# Mutating a nanobody against MoaD

The target was the bacterial molybdenum cofactor biosynthesis protein MoaD.

Target sequence: MPTFRIPTPLRPYSGGNSQVQVSGDTVGDALDDLTGRYPELRQHLYDGHQLRNFVNIYLNQEDIRYGEGVATTVEEDDTLMIVPSIAGG

Starting nanobody, numbered sequentially along the chain: EVQVVESGGGLVQPGGSLRLSCAASGFPSSAIIKRIGWYRQAPGNQHERVAIIFRAGLTGYPDSVKGRFTISRDNAKNTGYLQMNSLKSEDTAVYYCATYIRDGDGPIVKYWGQGTQVTVSS

The predicted pose of the binder on its target:
Amino acid sequence: MPTFRIPTPLRPYSGGNSQVQVSGDTVGDALDDLTGRYPELRQHLYDGHQLRNFVNIYLNQEDIRYGEGVATTVEEDDTLMIVPSIAGG
Amino acid sequence: EVQVVESGGGLVQPGGSLRLSCAASGFPSSAIIKRIGWYRQAPGNQHERVAIIFRAGLTGYPDSVKGRFTISRDNAKNTGYLQMNSLKSEDTAVYYCATYIRDGDGPIVKYWGQGTQVTVSS
Repeated sequence: MPTFRIPTPLRPYSGGNSQVQVSGDTVGDALDDLTGRYPELRQHLYDGHQLRNFVNIYLNQEDIRYGEGVATTVEEDDTLMIVPSIAGG
Repeated sequence: EVQVVESGGGLVQPGGSLRLSCAASGFPSSAIIKRIGWYRQAPGNQHERVAIIFRAGLTGYPDSVKGRFTISRDNAKNTGYLQMNSLKSEDTAVYYCATYIRDGDGPIVKYWGQGTQVTVSS
């Protein structure tokens, strides 16, 4: 199963977990599973129907925006990292 | 058997709007639509995804339609919608809906509709 790595500031909203195993064939499916189990994450990750501009998702250390975005394919042992952007840095 | 039916296509002038619908049926009540995608194909071109929506509402669009097309879904009706605004002649194509359905712990299976023609011409 793919695994989300949760950054420290968001762990209170993922039950205190630093990692969450998820299911799905795409990043979007995996996000649905994650936010379905931890609904409080939605307000920190989403702006309406889109990921917030300062929230980046890395699939095996590659930003999904350089692939197919949320439609990017995810395989069984993949790691998804939620990485907030820091302006000015 | 699973059926996916598109509707709402037609002829419009440049700058006009259309709303496409995509209704899915014929799957067990235990199955859910994980995601819905809209694709288009113009003569001589390959399929292009123009919108995707996930069950919890996350959406994605390519740059060619971003800001002009809006995908939505009604999970209770197993129906997806594509609102197309500010249409251009380049948007002329057959538009296909794909539904991605999972039953229980089984695989996600993709089902295509037969397509609906959208023609943008003055």

All structures and binding outcomes described here were computed, and none was measured.

## 1. F54H/R55H

The first candidate, F54H/R55H in the nanobody's CDR2, was predicted to be strongly deleterious relative to the starting design. Originally, F54 lay against target G28, D29 and V70, while the backbone of R55 hydrogen-bonded to target D32. With histidine at both positions, the nanobody could not be placed reliably. Removing a positive charge near an acidic surface may have mattered, but the two mutations could not be judged separately. The starting design remained the incumbent.

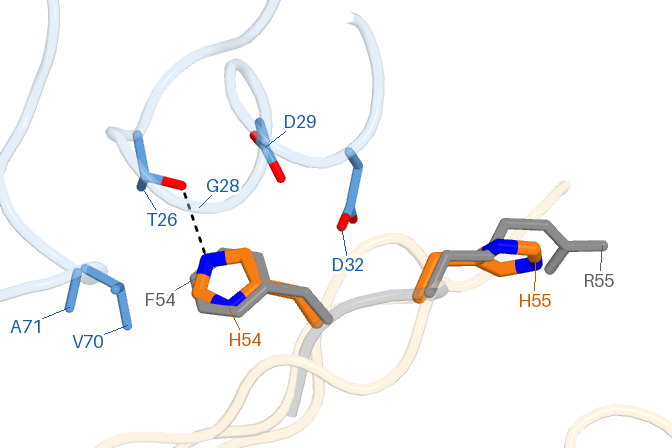
F54H/R55H, with old side chains in gray, new ones in orange and target residues, including D29, D32 and V70, in blue. Throughout, dashed lines are the polar contacts of just the one model drawn; the text goes by what most predictions agree on, which may be fewer bonds.

## 2. R35Y/I108D

Pairing R35Y in CDR1 with I108D in CDR3 was predicted to be roughly neutral. R35 had formed a salt bridge with target D29, and the tyrosine instead packed against target T26 and D29. I108 had rested on target D25, whereas the aspartate put a negative charge near both D25 and D29. The ring's packing perhaps offset the poorer electrostatics. Neither mutation was kept.

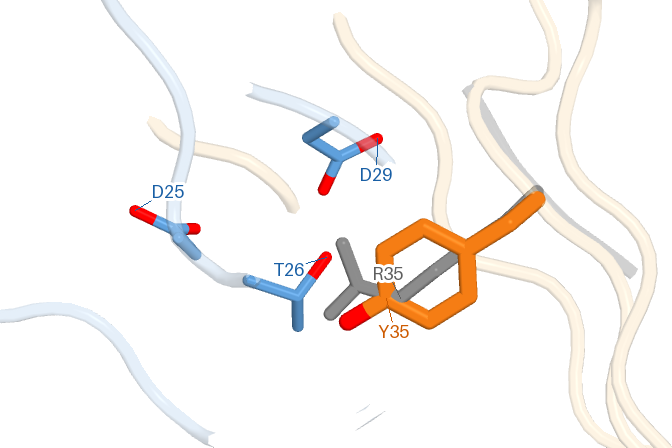
R35Y beside target D25, T26 and D29.

## 3. F54D/G60H

The prediction for F54D/G60H, both in CDR2, was strongly deleterious, and the incumbent stood. G60 had only grazed target V70, while F54 covered target G28, D29 and V70. No dependable complex emerged for the candidate. An aspartate at 54 would give up the ring and bring like charge toward target D29, a plausible penalty, although the added bulk at 60 could also have contributed.

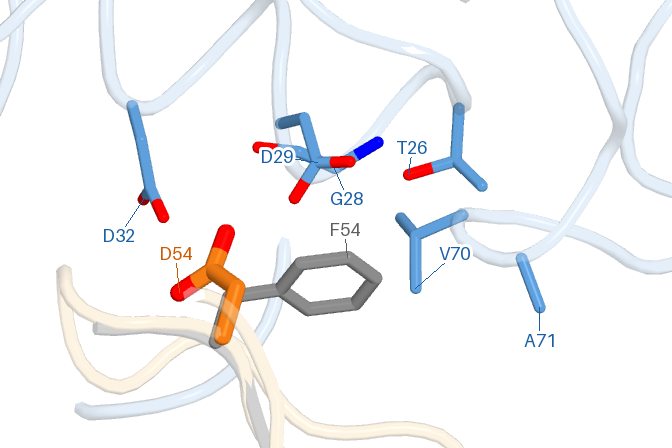
F54D laid onto the incumbent's pose, near target G28, D29 and V70.

## 4. F54Y/L58F

F54Y/L58F, again in CDR2, was predicted to be highly deleterious and was discarded. In the incumbent, L58 nestled among target Y46, Q50 and V70, and F54 also touched that valine. Both mutations enlarged side chains already in contact with the target, so crowding was a reasonable suspicion, but there was no trustworthy pose in which to check it.

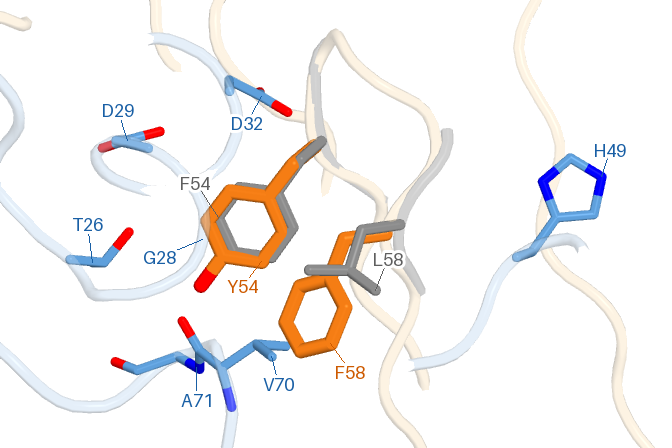
F54Y/L58F superimposed on the incumbent's pose, with target D29, H49 and V70.

## 5. F54H/G60N

The CDR2 pair F54H/G60N was predicted to be beneficial and became the incumbent. H54 preserved the ring's packing against target G28, D29 and V70 and added a hydrogen bond to target T26. Where glycine had offered almost nothing, N60 hydrogen-bonded to the backbone of target E68 and leaned on target A71. Nearby, nanobody K34 gained contact with target D29, nanobody R35 with target T26, and the nanobody's A56 backbone with target D32.

Histidine seemed to suit this partly polar patch by being both flat and able to hydrogen-bond. The gain belonged to the pair, however. Since F54H had also appeared in the first candidate, that earlier loss now seemed more likely to reflect R55H.

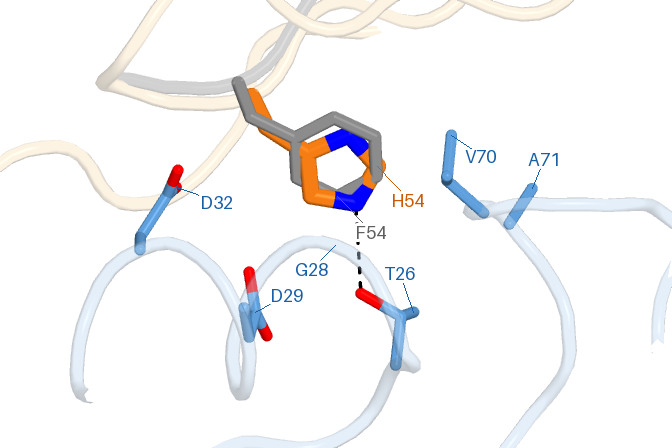
F54H among target T26, G28, D29 and V70.

## 6. R55K/L58T

Made on the new incumbent, R55K/L58T in CDR2 was predicted to be strongly deleterious and was dropped. L58 had been sitting among target L31, Y46, Q50 and V70, and the candidate had no well-defined binding mode. Lysine retained the charge at 55 and could in principle keep the backbone bond to target D32. Suspicion therefore fell more on threonine, which is short and polar for a largely hydrophobic site.

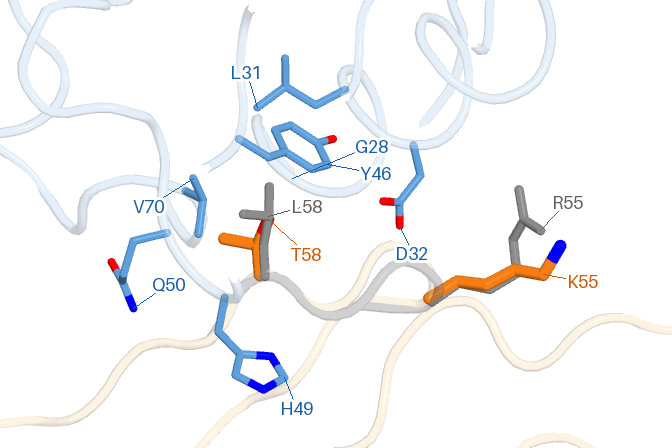
R55K/L58T overlaid on the incumbent's pose, with target L31, D32, Y46 and V70.

## 7. R35N/G57D/L58W/N60P

A strongly deleterious effect was predicted for R35N/G57D/L58W/N60P, spanning CDR1 and CDR2. All the replaced residues had engaged the target: R35 paired with target D29, the G57 backbone bonded to target H49, L58 filled the site by target Y46, and N60 bonded to the backbone of target E68. With so much altered and no credible pose, no single cause could be identified. The incumbent was retained.

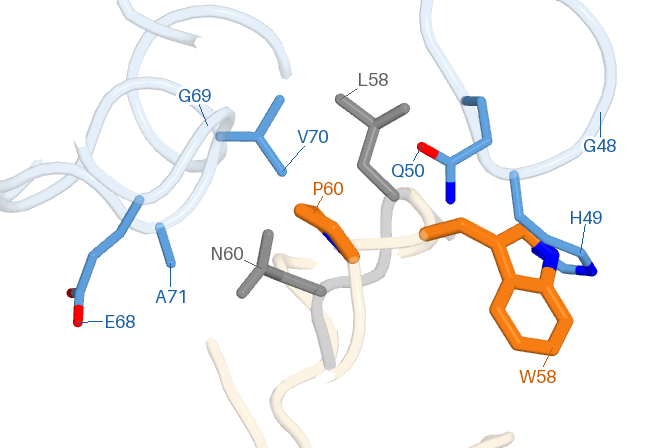
L58W and N60P placed on the incumbent's pose, near target H49, Q50, E68 and V70.

## 8. A56T/L58D/N60S/I108A

A56T/L58D/N60S/I108A, in CDR2 and CDR3, was predicted to be severely deleterious and went no further. The incumbent's A56 backbone had bonded to target D32 and R42, its N60 to target E68, and its I108 had touched target D25. The candidate could not be positioned with confidence. Burying an aspartate in place of L58 looked especially costly, though the other mutations could have shared the blame.

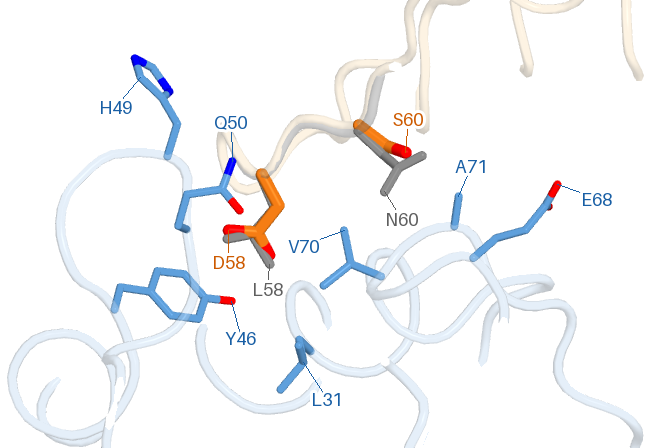
L58D and N60S laid onto the incumbent's pose, with target L31, Y46, E68 and V70.

## 9. R35L/R55W

Replacing arginines in CDR1 and CDR2 through R35L/R55W was predicted to be strongly deleterious, leaving the incumbent unchanged. Leucine could not reproduce the salt bridge from R35 to target D29, and tryptophan added bulk where the R55 backbone met target D32. Reduced charge complementarity was one possible reading, but the modelled complex was too uncertain to confirm it.

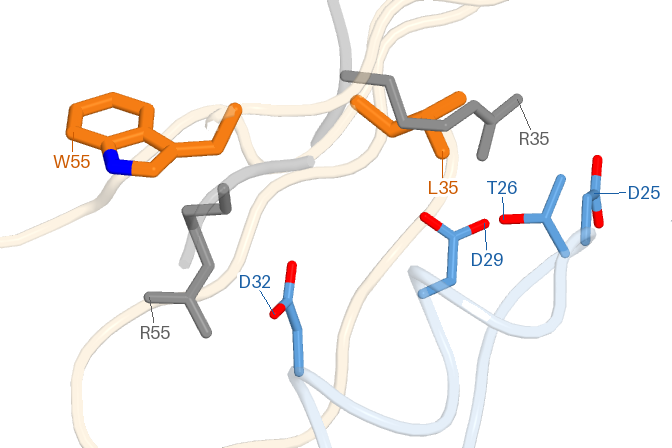
R35L/R55W beside target D25, T26, D29 and D32.

## 10. R55Y/A56G

R55Y/A56G, at adjacent CDR2 positions, was predicted to be strongly beneficial and was carried forward. The contacts hardly changed. Y55 still bonded through its backbone to target D32, and G56 through its backbone to target D32 and R42, while nanobody K34 lost its contact with target D29.

These contacts did not explain the gain. Glycine may have let the loop adopt its bound shape with less strain, but its effect was not separated from the tyrosine's. A positive charge at 55 was evidently dispensable in this setting, which weakened charge as the explanation for earlier losses there.

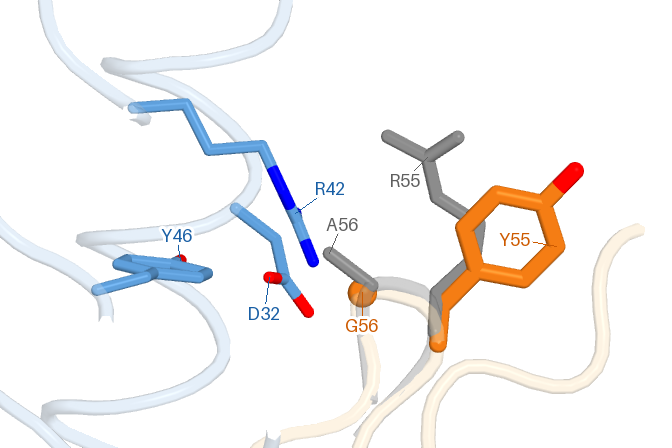
R55Y/A56G with target D32, R42 and Y46.

## 11. R35H/G57W

For R35H/G57W, in CDR1 and CDR2, the predicted effect was strongly deleterious. H35 touched target T26 and A71 but lacked the salt bridge to target D29. W57 merely brushed target H49, to which the glycine backbone had hydrogen-bonded.

The whole nanobody shifted. Its K34 now paired with target D29, its Y39 bonded to target E68, and its framework R49 exchanged a salt bridge with E68 for a bond to the backbone of target G67. Its H54 lost hold of target T26 and V70. The new contacts apparently did not compensate for the old, and the incumbent stayed.

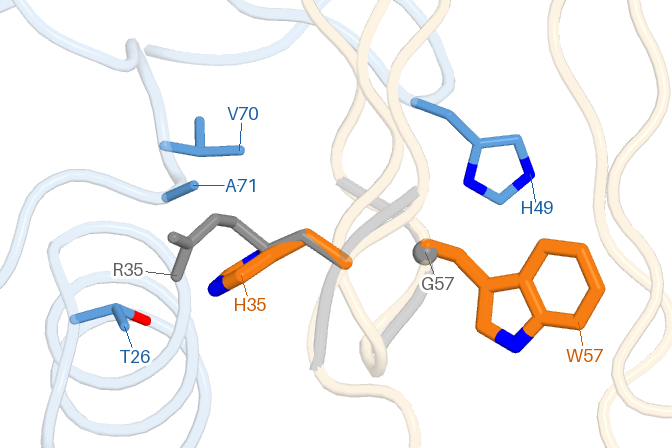
R35H/G57W with the incumbent laid onto the new pose, near target T26, H49 and A71.

## 12. S30T/N60A/Y100F/V109I

S30T/N60A/Y100F/V109I, spread across all three CDRs, was predicted to be beneficial and took over as incumbent. Nanobody positions 30, 100 and 109 made no persistent target contact before or after. A60 gave up the asparagine's hydrogen bond and only skimmed target E68, V70 and A71. That bond was thus not essential, but the contacts offered no reason for the improvement. An indirect effect on loop shape was possible.

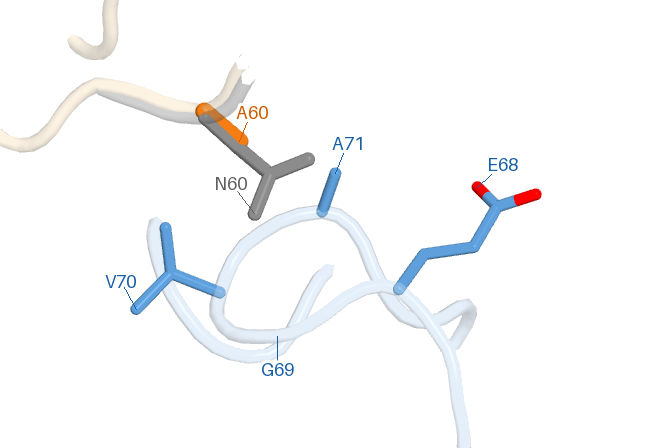
N60A beside target E68, G69, V70 and A71.

## 13. H54F/I108T

H54F/I108T, a CDR2 reversion combined with a CDR3 mutation, was predicted to be deleterious and was not adopted. F54 kept the packing against target G28, D29 and V70 but lost the hydrogen bond to target T26. T108 replaced packing against target D25 with a hydrogen bond. Elsewhere, the nanobody's T59 backbone gained a bond to target Q50, its L58 lost contact with target V70, and its R102 lost a bond to target S23. This was consistent with a preference for histidine at 54, without isolating it.

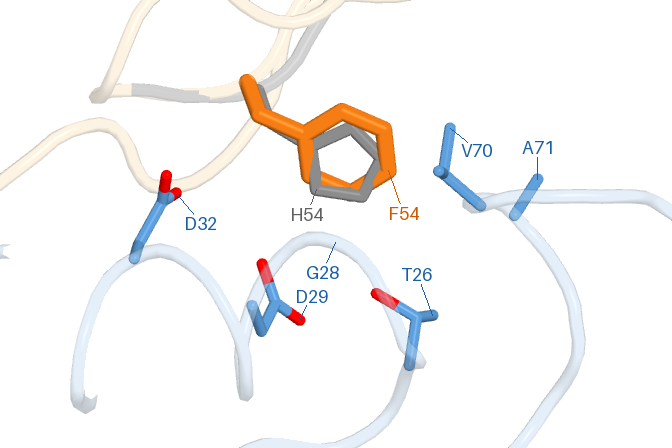
H54F among target T26, G28, D29 and V70.

## 14. I52F/G57Q

The CDR2 candidate I52F/G57Q was predicted to be highly deleterious, so the incumbent held. F52 pressed against target A71, which isoleucine had scarcely reached, and nanobody H54 gained a bond to the backbone of target V70. However, Q57 rested against target H49 without the glycine's backbone bond. Nanobody T59 also lost its bonds to that histidine's backbone, and nanobody G56 its bond to target R42. The larger side chains seemed to gain packing at the expense of the loop's close backbone fit.

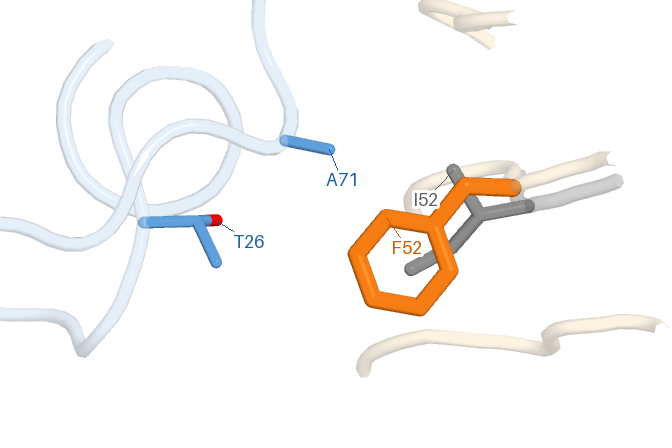
I52F next to target T26 and A71.

## 15. R35K/I52F

Combining R35K in CDR1 with I52F in CDR2 was predicted to be strongly deleterious, and neither was kept. R35 had both packed against target T26 and D29 and paired with the aspartate. Lysine preserves the charge but lacks arginine's flat guanidinium group. Still, no reliable pose was obtained, and I52F, near target A71, had now featured in successive large losses, so the lysine was not necessarily responsible.

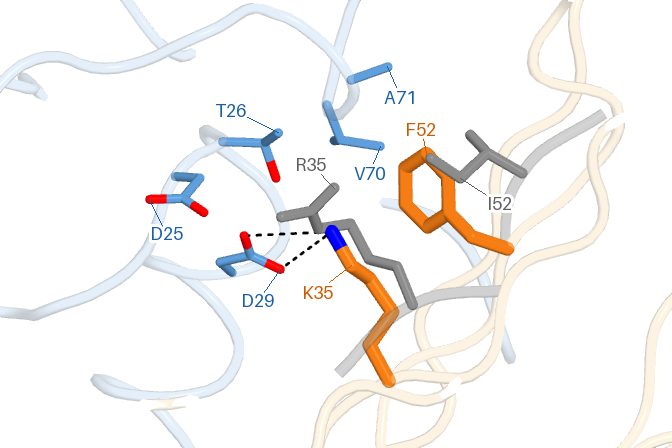
R35K/I52F with target T26, D29, V70 and A71.

## 16. Y55R/L58A

The prediction for Y55R/L58A in CDR2 was severely deleterious, and the incumbent remained. Alanine removed most of the side chain that had reached target L31, Y46, Q50 and V70, and no convincing complex resulted. Arginine at 55 had supported the backbone bond to target D32 in earlier designs, making the truncated leucine the likelier cause, although the reversion may also have cost something.

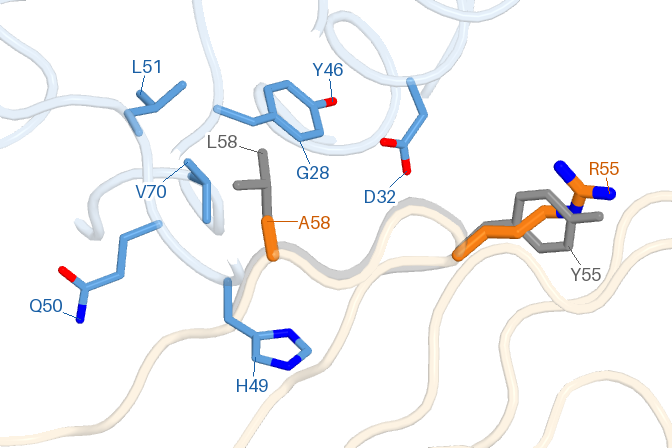
Y55R/L58A overlaid on the incumbent's pose, near target D32, Y46, Q50 and V70.

## 17. R35N/R102I

R35N/R102I, in CDR1 and CDR3, was predicted to be strongly deleterious and was set aside. A neutral asparagine could not replace the salt bridge from R35 to target D29, nor could an isoleucine side chain hydrogen-bond to target S23 as R102 had. The candidate's placement was unresolved, so the loss of these polar contacts remained only a plausible explanation.

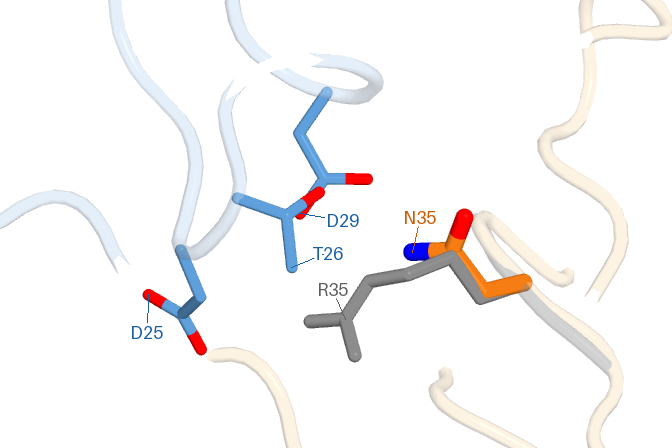
R35N laid onto the incumbent's pose, beside target D25, T26 and D29.

## The final design and what the predictions favored

The best design was candidate 12, predicted to be far better than the start. It carried S30T/F54H/R55Y/A56G/G60A/Y100F/V109I, and its interface was modelled with confidence.

Final sequence: EVQVVESGGGLVQPGGSLRLSCAASGFPSTAIIKRIGWYRQAPGNQHERVAIIHYGGLTAYPDSVKGRFTISRDNAKNTGYLQMNSLKSEDTAVYYCATFIRDGDGPIIKYWGQGTQVTVSS

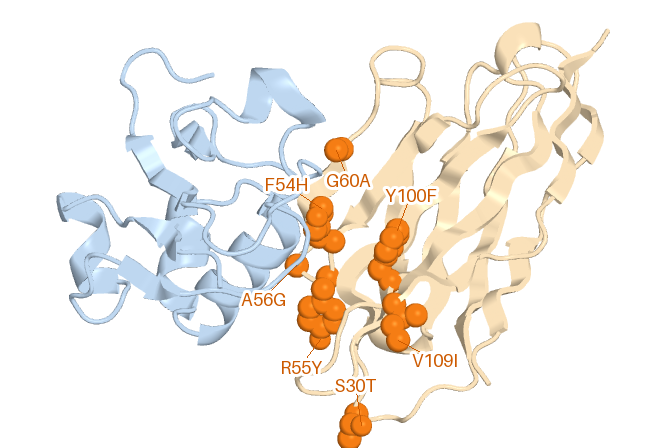
The final complex, with the target in pale blue, the nanobody in pale orange and side chains that differ from the start as orange spheres.

The predictions favored an interface carried by CDR2. Histidine at 54 supplied a ring against target G28, D29 and V70, plus a hydrogen bond to target T26. Leucine at 58 fitted among target L31, Y46, Q50 and V70. Much of the rest was backbone recognition, with nanobody Y55 and G56 bonding to target D32, G56 also to target R42, and G57 and T59 to target H49. Alanine sufficed at nanobody position 60.

Around that loop, the favored design kept arginines facing acidic or polar partners: R35 with target D29, framework R49 with target E68, and R102 with target S23. Its I108 lay against target D25, although the neutral R35Y/I108D suggested some latitude at 35 and 108.

The predictions disfavored every candidate that replaced L58, gave G57 a side chain or put phenylalanine at 52, and most that replaced R35. Because mutations always came in combination, these were patterns and not isolated effects. Together they pointed toward a polar ring at 54, a medium-sized hydrophobic side chain at 58, and a compact, glycine-rich turn between them that let the backbone reach the target.